# Nanobody mutants against a bacterial phage-related protein

The target is a phage-related protein from bacteria: MTNQRKLLYWEGSSKKDFKDFPIGVQKDMGVALFVVQLGGMPNSAKPWKGLGPGVYELVEDHRGDAFRAVYSVRIGDAVHVLHAFQKKSKSGIATPQPDVDLIEKRLKSVLARYGAGGRT

The starting nanobody, numbered sequentially along its chain, is: QVQLVESGGGLVQAGGSLRLSCAASGSIFSIDLEGWYRQAPGKERELVAAIARSGREFYADSVKGRFTISRDNAKNTVYLQMNSLKPEDTAVYYCNFYEFYGSYADGLVDSYWGKGTPVTVSS

This is the structural model for those sequences.
Amino acid sequence: MTNQRKLLYWEGSSKKDFKDFPIGVQKDMGVALFVVQLGGMPNSAKPWKGLGPGVYELVEDHRGDAFRAVYSVRIGDAVHVLHAFQKKSKSGIATPQPDVDLIEKRLKSVLARYGAGGRT
Amino acid sequence: QVQLVESGGGLVQAGGSLRLSCAASGSIFSIDLEGWYRQAPGKERELVAAIARSGREFYADSVKGRFTISRDNAKNTVYLQMNSLKPEDTAVYYCNFYEFYGSYADGLVDSYWGKGTPVTVSS
């Protein structure tokens, strides 16, 4: 019996940014991402609207700060972490536009590398 | 060394219930994720349910609302309560634990698997 899971890819600086999170955040968010690799859906995952299917956001709160990771499962055997960032929210303010733009840019780059599979 | 022993499988009629148990022994201090998987003949193994060290629970869509994972830390045991069983739930059920070394981003993960307990749901 073999244990197969989706491959994990870190786009741009996202791995470095994730490793800058507090250790407790890395552990909790890491478990959620690992469940995604196993083909599961974390209850905390929310669809990331506006970029089509298969893009989700994880949020971990730590000492009043929100830490976020946005990932894509649109490429069937892979999880691509598009962006990991901290949002210092005043309470429910939308994701800052620079983070939104970066997520979109990195997703487009992923899809361009995998080509025609994403055209339709 | 972590050793995992499943129990509670068997034959049950559709609509019935079973409770699977997974007893862990040995060094369990750093288990990050405990879970149940199933594999039907000719199919790929799939995650059924998992529970993190934090207590967060994860379920496959196909079992959500019918199965419940839980942990008894005093007994070092993880349970899968399976209600409203369907013939499609027929599979060998495996208990599995994962341990991360360092940051998740480093990709260093050990896994521990039980031998499996067969579950057959008859119509």

All structures and binding effects here are model predictions, and experiments might show otherwise.

## CDR3 and its surroundings

Q: The binder's Glu99, in CDR3, makes no lasting contact with the target. What does E99R do to the starting design, the first baseline?

A: Predicted binding is stronger, and this mutant becomes the baseline. Arg99 makes no lasting contact either, and framework Trp113 loses touch with target Met1. The contacts do not explain the gain.

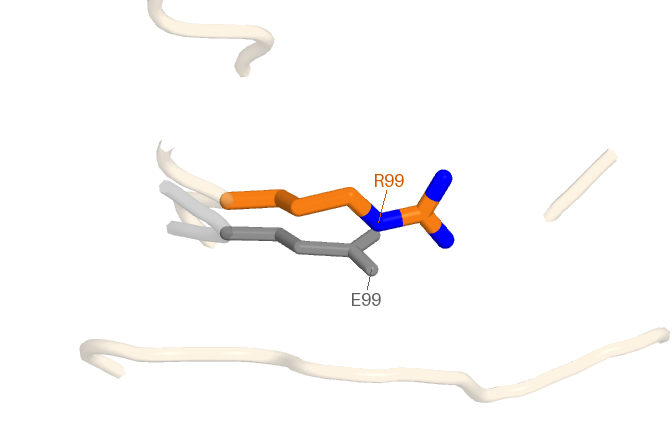
Close-up of E99R, with no target residue near enough to draw; close-ups show the old side chain in gray, the new in orange and the target in blue. Throughout, dashed lines are the polar contacts of just the one model drawn; the text goes by what most predictions agree on, which may be fewer bonds.

Q: Ser54 in CDR2 grazes target Asp28. In CDR3, Tyr98 packs against target Phe34 and Leu38, and Ala105 against Trp10, Lys15, Phe18 and Lys19. How do S54N, Y98R and A105V fare together?

A: The mutant scores above the baseline and replaces it. Asn54 reaches Asp28 with a hydrogen bond, Arg98 keeps Phe34, and Val105 rests on Trp10 and Phe18. A longer polar group beside the acid and a larger nonpolar one on the aromatics may both help, but this mutant cannot separate them.

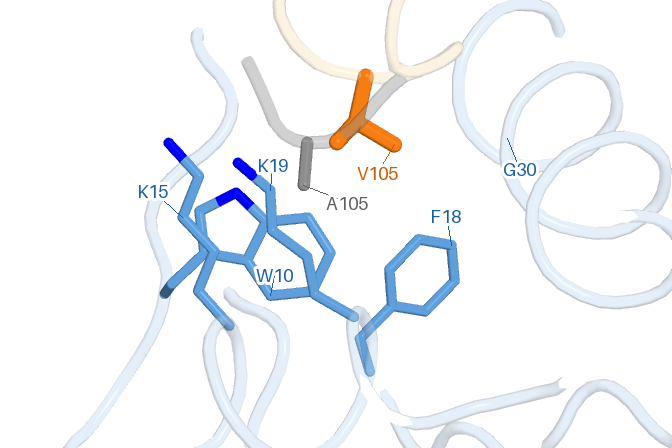
Close-up of A105V with target Trp10, Lys15, Phe18 and Lys19.

## The target's helices and neighbouring loop

Q: Leu33 in CDR1 sits against Val31, Phe34 and Val35, a hydrophobic face of a target helix. What happens with L33P?

A: Predicted binding is far weaker, and the model cannot place the binder with confidence. Proline lacks leucine's reach and constrains the backbone, either of which could spoil the fit.

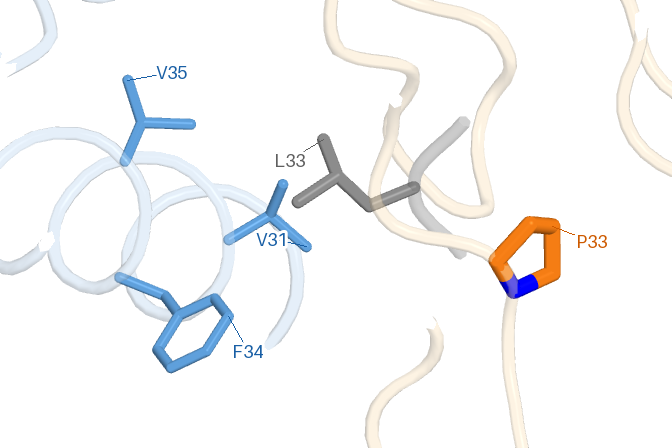
Close-up of L33P with target Val31, Phe34 and Val35.

Q: Asn54 hydrogen-bonds to target Asp28, CDR2's Phe58 lies on target Ala32, Val35, Met41 and Pro42, and CDR3's Asp106 forms salt bridges with target Lys15 and Lys19. What follows from N54D, F58Y and D106E?

A: This mutant falls far below the baseline. Asp54 puts a negative charge beside Asp28, Tyr58 loses Met41, and Glu106 keeps Lys15 but trades Lys19 for a hydrogen bond to Trp10. Repulsion is a plausible cause, though any of the mutations could contribute.

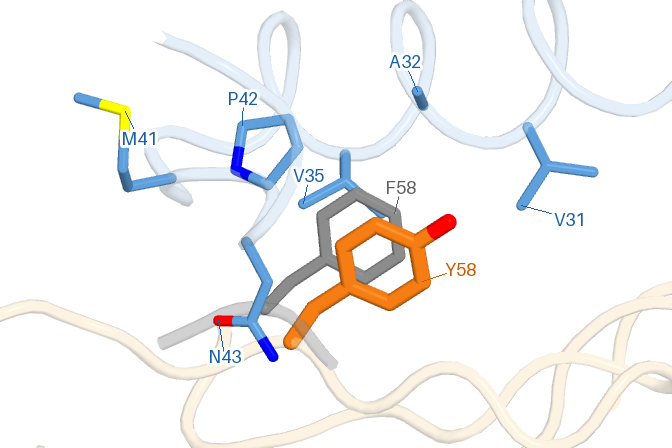
Close-up of F58Y with target Ala32, Val35, Met41 and Pro42.

Q: In CDR2, Arg56 forms a salt bridge with target Glu60 and hydrogen bonds to Ser44 and the Val59 backbone, while Tyr59 pairs its backbone with target Met41 and touches Asn43. CDR3's Tyr104 lies on target Gln26 and Lys27. How does a mutant with R56H, Y59L and Y104M compare?

A: It is predicted to bind far more weakly. Met104 keeps the tyrosine's partners and adds Gly30, but His56 and Leu59 only brush the target. The lost polar bonds of CDR2 are the likeliest explanation.

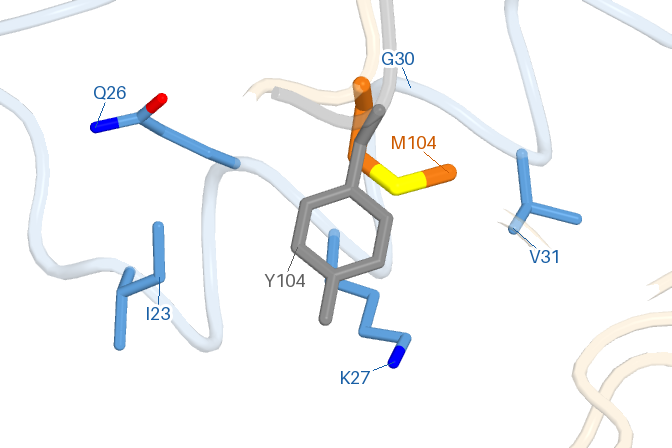
Close-up of Y104M with target Gln26, Lys27 and Gly30.

Q: CDR1's Asp32 pairs with target Lys27, Tyr104 touches Gln26 and Lys27, and Asp106 pairs with Lys15 and Lys19. What is the effect of D32G, Y104L and D106Y?

A: The score drops far below the baseline's. Gly32 has no steady partner, Tyr106 merely grazes Lys15, and Leu104 rests on Lys27 and Gly30. Stripping both acids from a lysine-rich surface probably costs attraction, although neither change is tested alone.

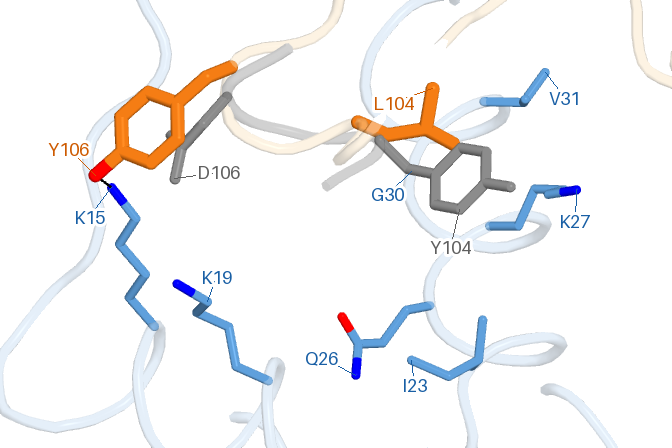
Close-up of Y104L and D106Y with target Lys15, Lys19, Gln26 and Lys27.

Q: CDR2's Arg53 sits near the like-charged target Lys27, Arg56 bonds to Ser44, Val59 and Glu60, and CDR3's Val109 touches target Phe34. Where do R53Y, R56Y and V109W leave the design?

A: Far below the baseline. Tyr53 packs against Lys27 and hydrogen-bonds to Asp28, and Trp109 covers Val31 and Phe34, but Tyr56 keeps only a hydrogen bond to Glu60. The lost salt bridge may outweigh the new contacts, or the bulky rings may disturb the fit.

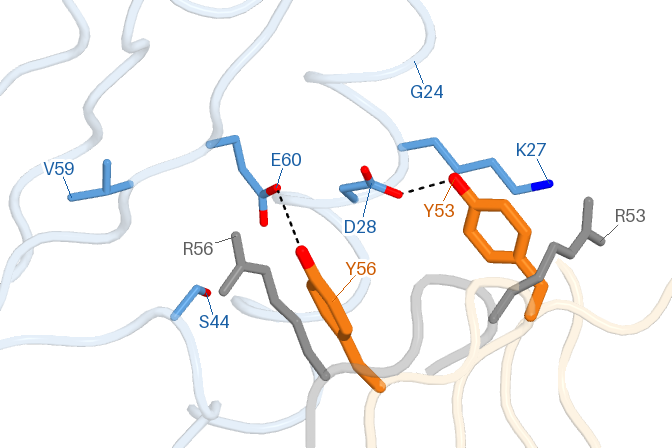
Close-up of R56Y and R53Y with target Lys27, Asp28, Ser44 and Glu60.

Q: Leu33 covers target Val31, Phe34 and Val35. What does L33S do?

A: Predicted binding is much weaker, with no reliable placement of the binder. Serine lacks proline's constraining ring, so the shared problem seems to be the loss of leucine's hydrophobic side chain.

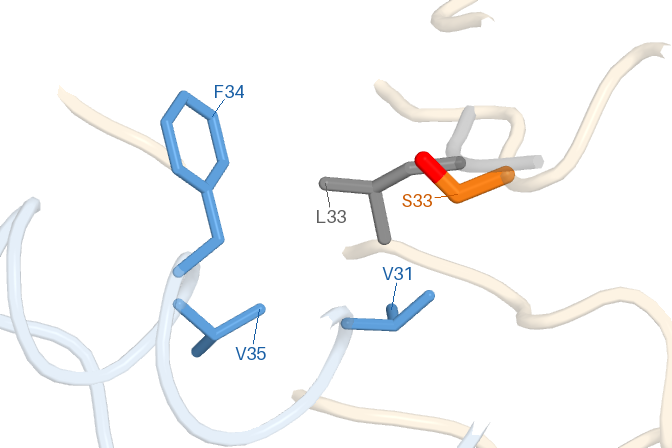
Close-up of L33S with target Val31, Phe34 and Val35.

## CDR2 and the target's Met41–Asn43 loop

Q: Glu57 pairs its backbone with target Asn43, Phe58 lies on Ala32, Val35, Met41 and Pro42, and CDR3's Ser103 grazes target Lys19. How do E57D, F58Y and S103A fare?

A: They score far below the baseline. Asp57 still bonds to Asn43, though differently, Ala103 meets Gln26, and Tyr58 again loses Met41. The binder's Tyr104 also shifts toward target Phe34. Tyrosine's hydroxyl may suit the nonpolar site at position 58 poorly, but other mutations accompany it both times.

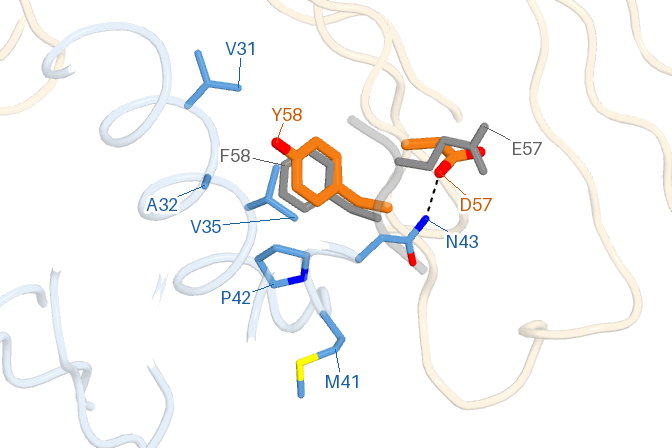
Close-up of F58Y and E57D with target Val35, Met41, Pro42 and Asn43.

Q: Tyr59 makes a backbone hydrogen bond with target Met41 and leans on Asn43. What comes of Y59N?

A: Predicted binding is about the same, and the baseline stays. Asn59 preserves the backbone bond and hydrogen-bonds to Asn43, which suggests the ring is dispensable when these links hold.

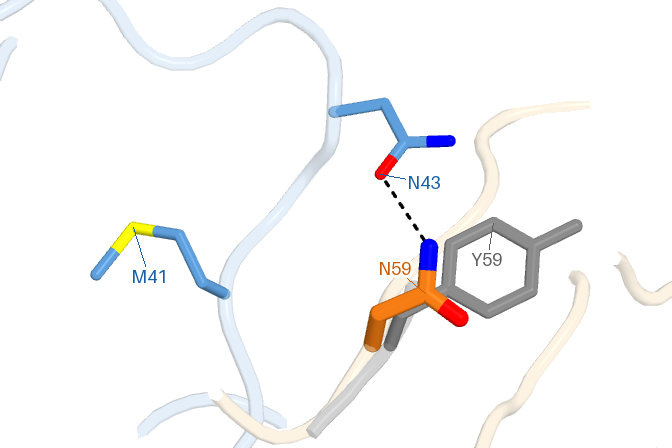
Close-up of Y59N with target Met41 and Asn43.

Q: Asn54 bonds to target Asp28, Arg56 to Ser44, Val59 and Glu60, and Arg98 lies on Phe34. What happens with N54S, R56H and R98Y?

A: The mutant scores far below the baseline. Tyr98 regains Leu38, but Ser54 and His56 have no steady partners, and the binder's Asp32 loses its salt bridge to Lys27. Every mutant so far without Arg56 fares badly, which hints at its value without isolating it.

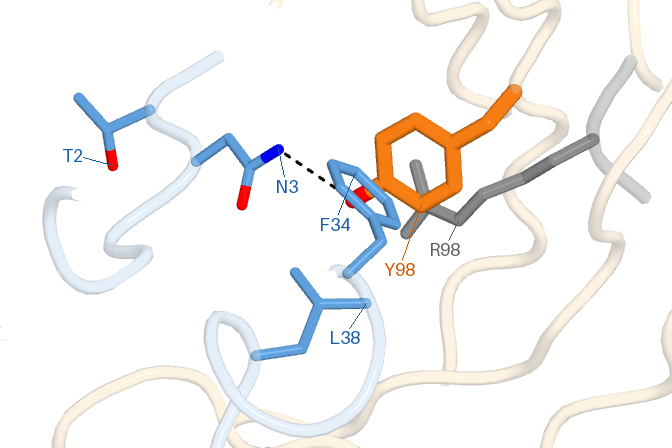
Close-up of R98Y with target Phe34 and Leu38.

Q: What does L33M do, given that Leu33 touches target Val31, Phe34 and Val35?

A: Predicted binding is far weaker. Met33 keeps Val31 and Phe34 but misses Val35, and CDR2's backbone pairing with Met41 and Asn43 is disrupted. Hydrophobicity alone seems insufficient, and leucine's branched shape probably matters too.

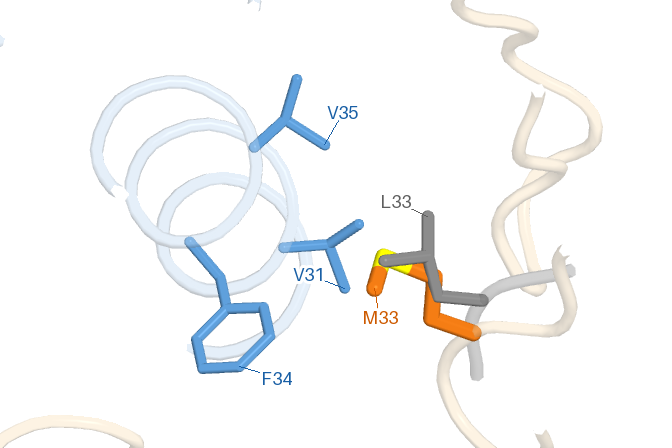
Close-up of L33M with target Val31, Phe34 and Val35.

Q: Phe58 spans target Ala32, Val35, Met41 and Pro42. How does F58I compare?

A: It lands far below the baseline. Ile58 reaches only Val35, and the backbone pairing on either side is disrupted. A broad ring appears necessary to bridge the target's helix and loop.

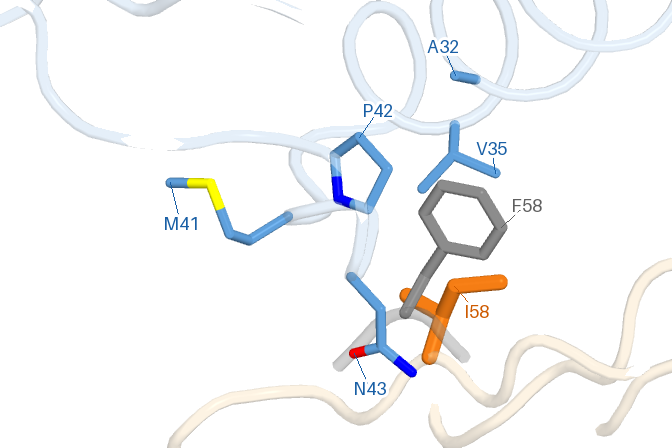
Close-up of F58I with target Ala32, Val35, Met41 and Pro42.

Q: Phe58 fills that same site, Val105 rests on target Trp10 and Phe18, and Asp106 pairs with Lys15 and Lys19. What results from F58W, V105T and D106G?

A: The mutant scores about level with the baseline and is not carried forward. Trp58 keeps all of phenylalanine's partners, consistent with the site accepting a large ring. Thr105 keeps its packing and adds Lys15 and a backbone hydrogen bond to Trp10. Gly106 loses the salt bridges, so they are either dispensable or compensated here.

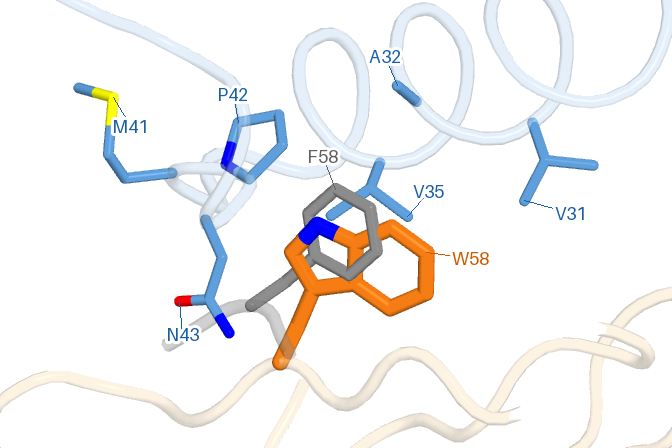
Close-up of F58W with target Ala32, Val35, Met41 and Pro42.

## Polar contacts around the hydrophobic face

Q: Glu57 pairs its backbone with target Asn43. In CDR3, Leu108 has no steady partner and Val109 touches target Phe34. What do E57I, L108T and V109P do?

A: Predicted binding is stronger, making this the new baseline. Ile57 keeps the backbone pairing and also packs against Asn43, Thr108 hydrogen-bonds to target Arg5, and Pro109 stays on Phe34. The added contacts may help, and proline may stiffen the loop, but the credit cannot be divided.

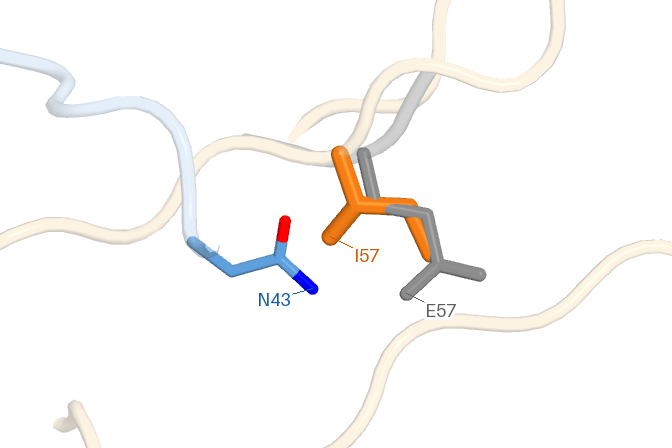
Close-up of E57I with target Asn43.

Q: In this baseline, Asn54 packs against target Asp28. What is the effect of N54S alone?

A: The mutant scores below the baseline. The shorter Ser54 scarcely reaches Asp28, and the binder's Thr108 loses its bond to Arg5. Asparagine's reach seems useful, so it may account for part of the earlier gain with S54N.

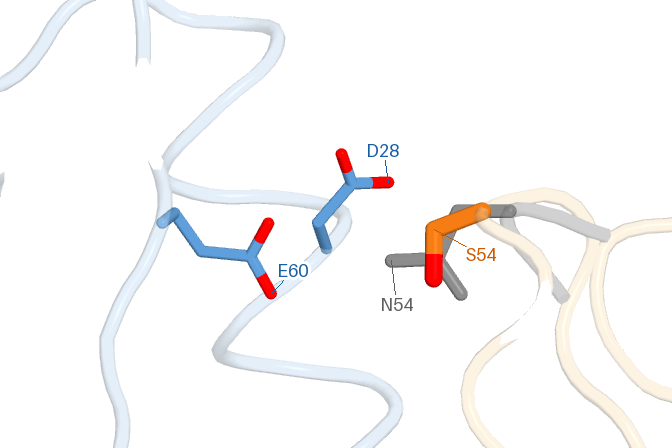
Close-up of N54S with target Asp28 and Glu60.

Q: Asp32 forms a salt bridge with target Lys27, Thr108 bonds to Arg5, and Pro109 lies on Phe34. How do D32W, T108E and P109Q fare?

A: Predicted binding is far weaker. Trp32 touches Lys27 but cannot pair with its charge, Glu108 finds no steady partner, and Gln109 only skims Arg5 and Phe34. Each gives up an interaction, so the losses may add up.

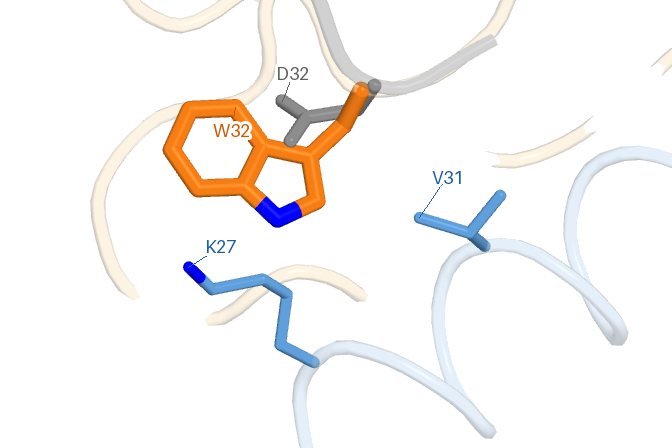
Close-up of D32W with target Lys27 and Val31.

## What the target wants

The best design carries S54N, E57I, Y98R, E99R, A105V, L108T and V109P. It scores far above the start, with a confidently predicted interface.

Its sequence is: QVQLVESGGGLVQAGGSLRLSCAASGSIFSIDLEGWYRQAPGKERELVAAIARNGRIFYADSVKGRFTISRDNAKNTVYLQMNSLKPEDTAVYYCNFRRFYGSYVDGTPDSYWGKGTPVTVSS

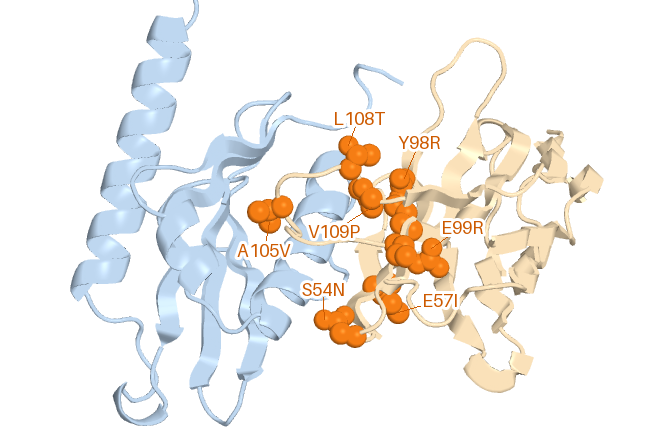
The whole final complex, with the target in pale blue, the binder in pale orange and side chains that differ from the start as orange spheres.

The predictions favor close hydrophobic packing on the target's Val31, Phe34 and Val35. The clearest needs are leucine at binder position 33 and a broad nonpolar ring at 58, phenylalanine or possibly tryptophan, reaching Met41 and Pro42. The binder's Arg98, Phe100 and Pro109 also cover Phe34, while Val105 meets Trp10 and Phe18.

Around this core, the predictions favor Asn54 beside target Asp28, and backbone pairing from positions 57 and 59 to target Asn43 and Met41. Arg99 is favored for reasons the contacts do not reveal. Combined mutants give less direct support to Arg56 opposite target Glu60, Asp32 opposite Lys27, and Thr108 beside Arg5. Position 59 tolerates asparagine, and 106 can lose its charge in at least one combination.

The changes to avoid are proline, serine or methionine at 33, isoleucine at 58 and serine at 54. With less certainty, the predictions also disfavor tyrosine at 58, an acid next to target Asp28, and giving up the salt bridges of Asp32 or Arg56.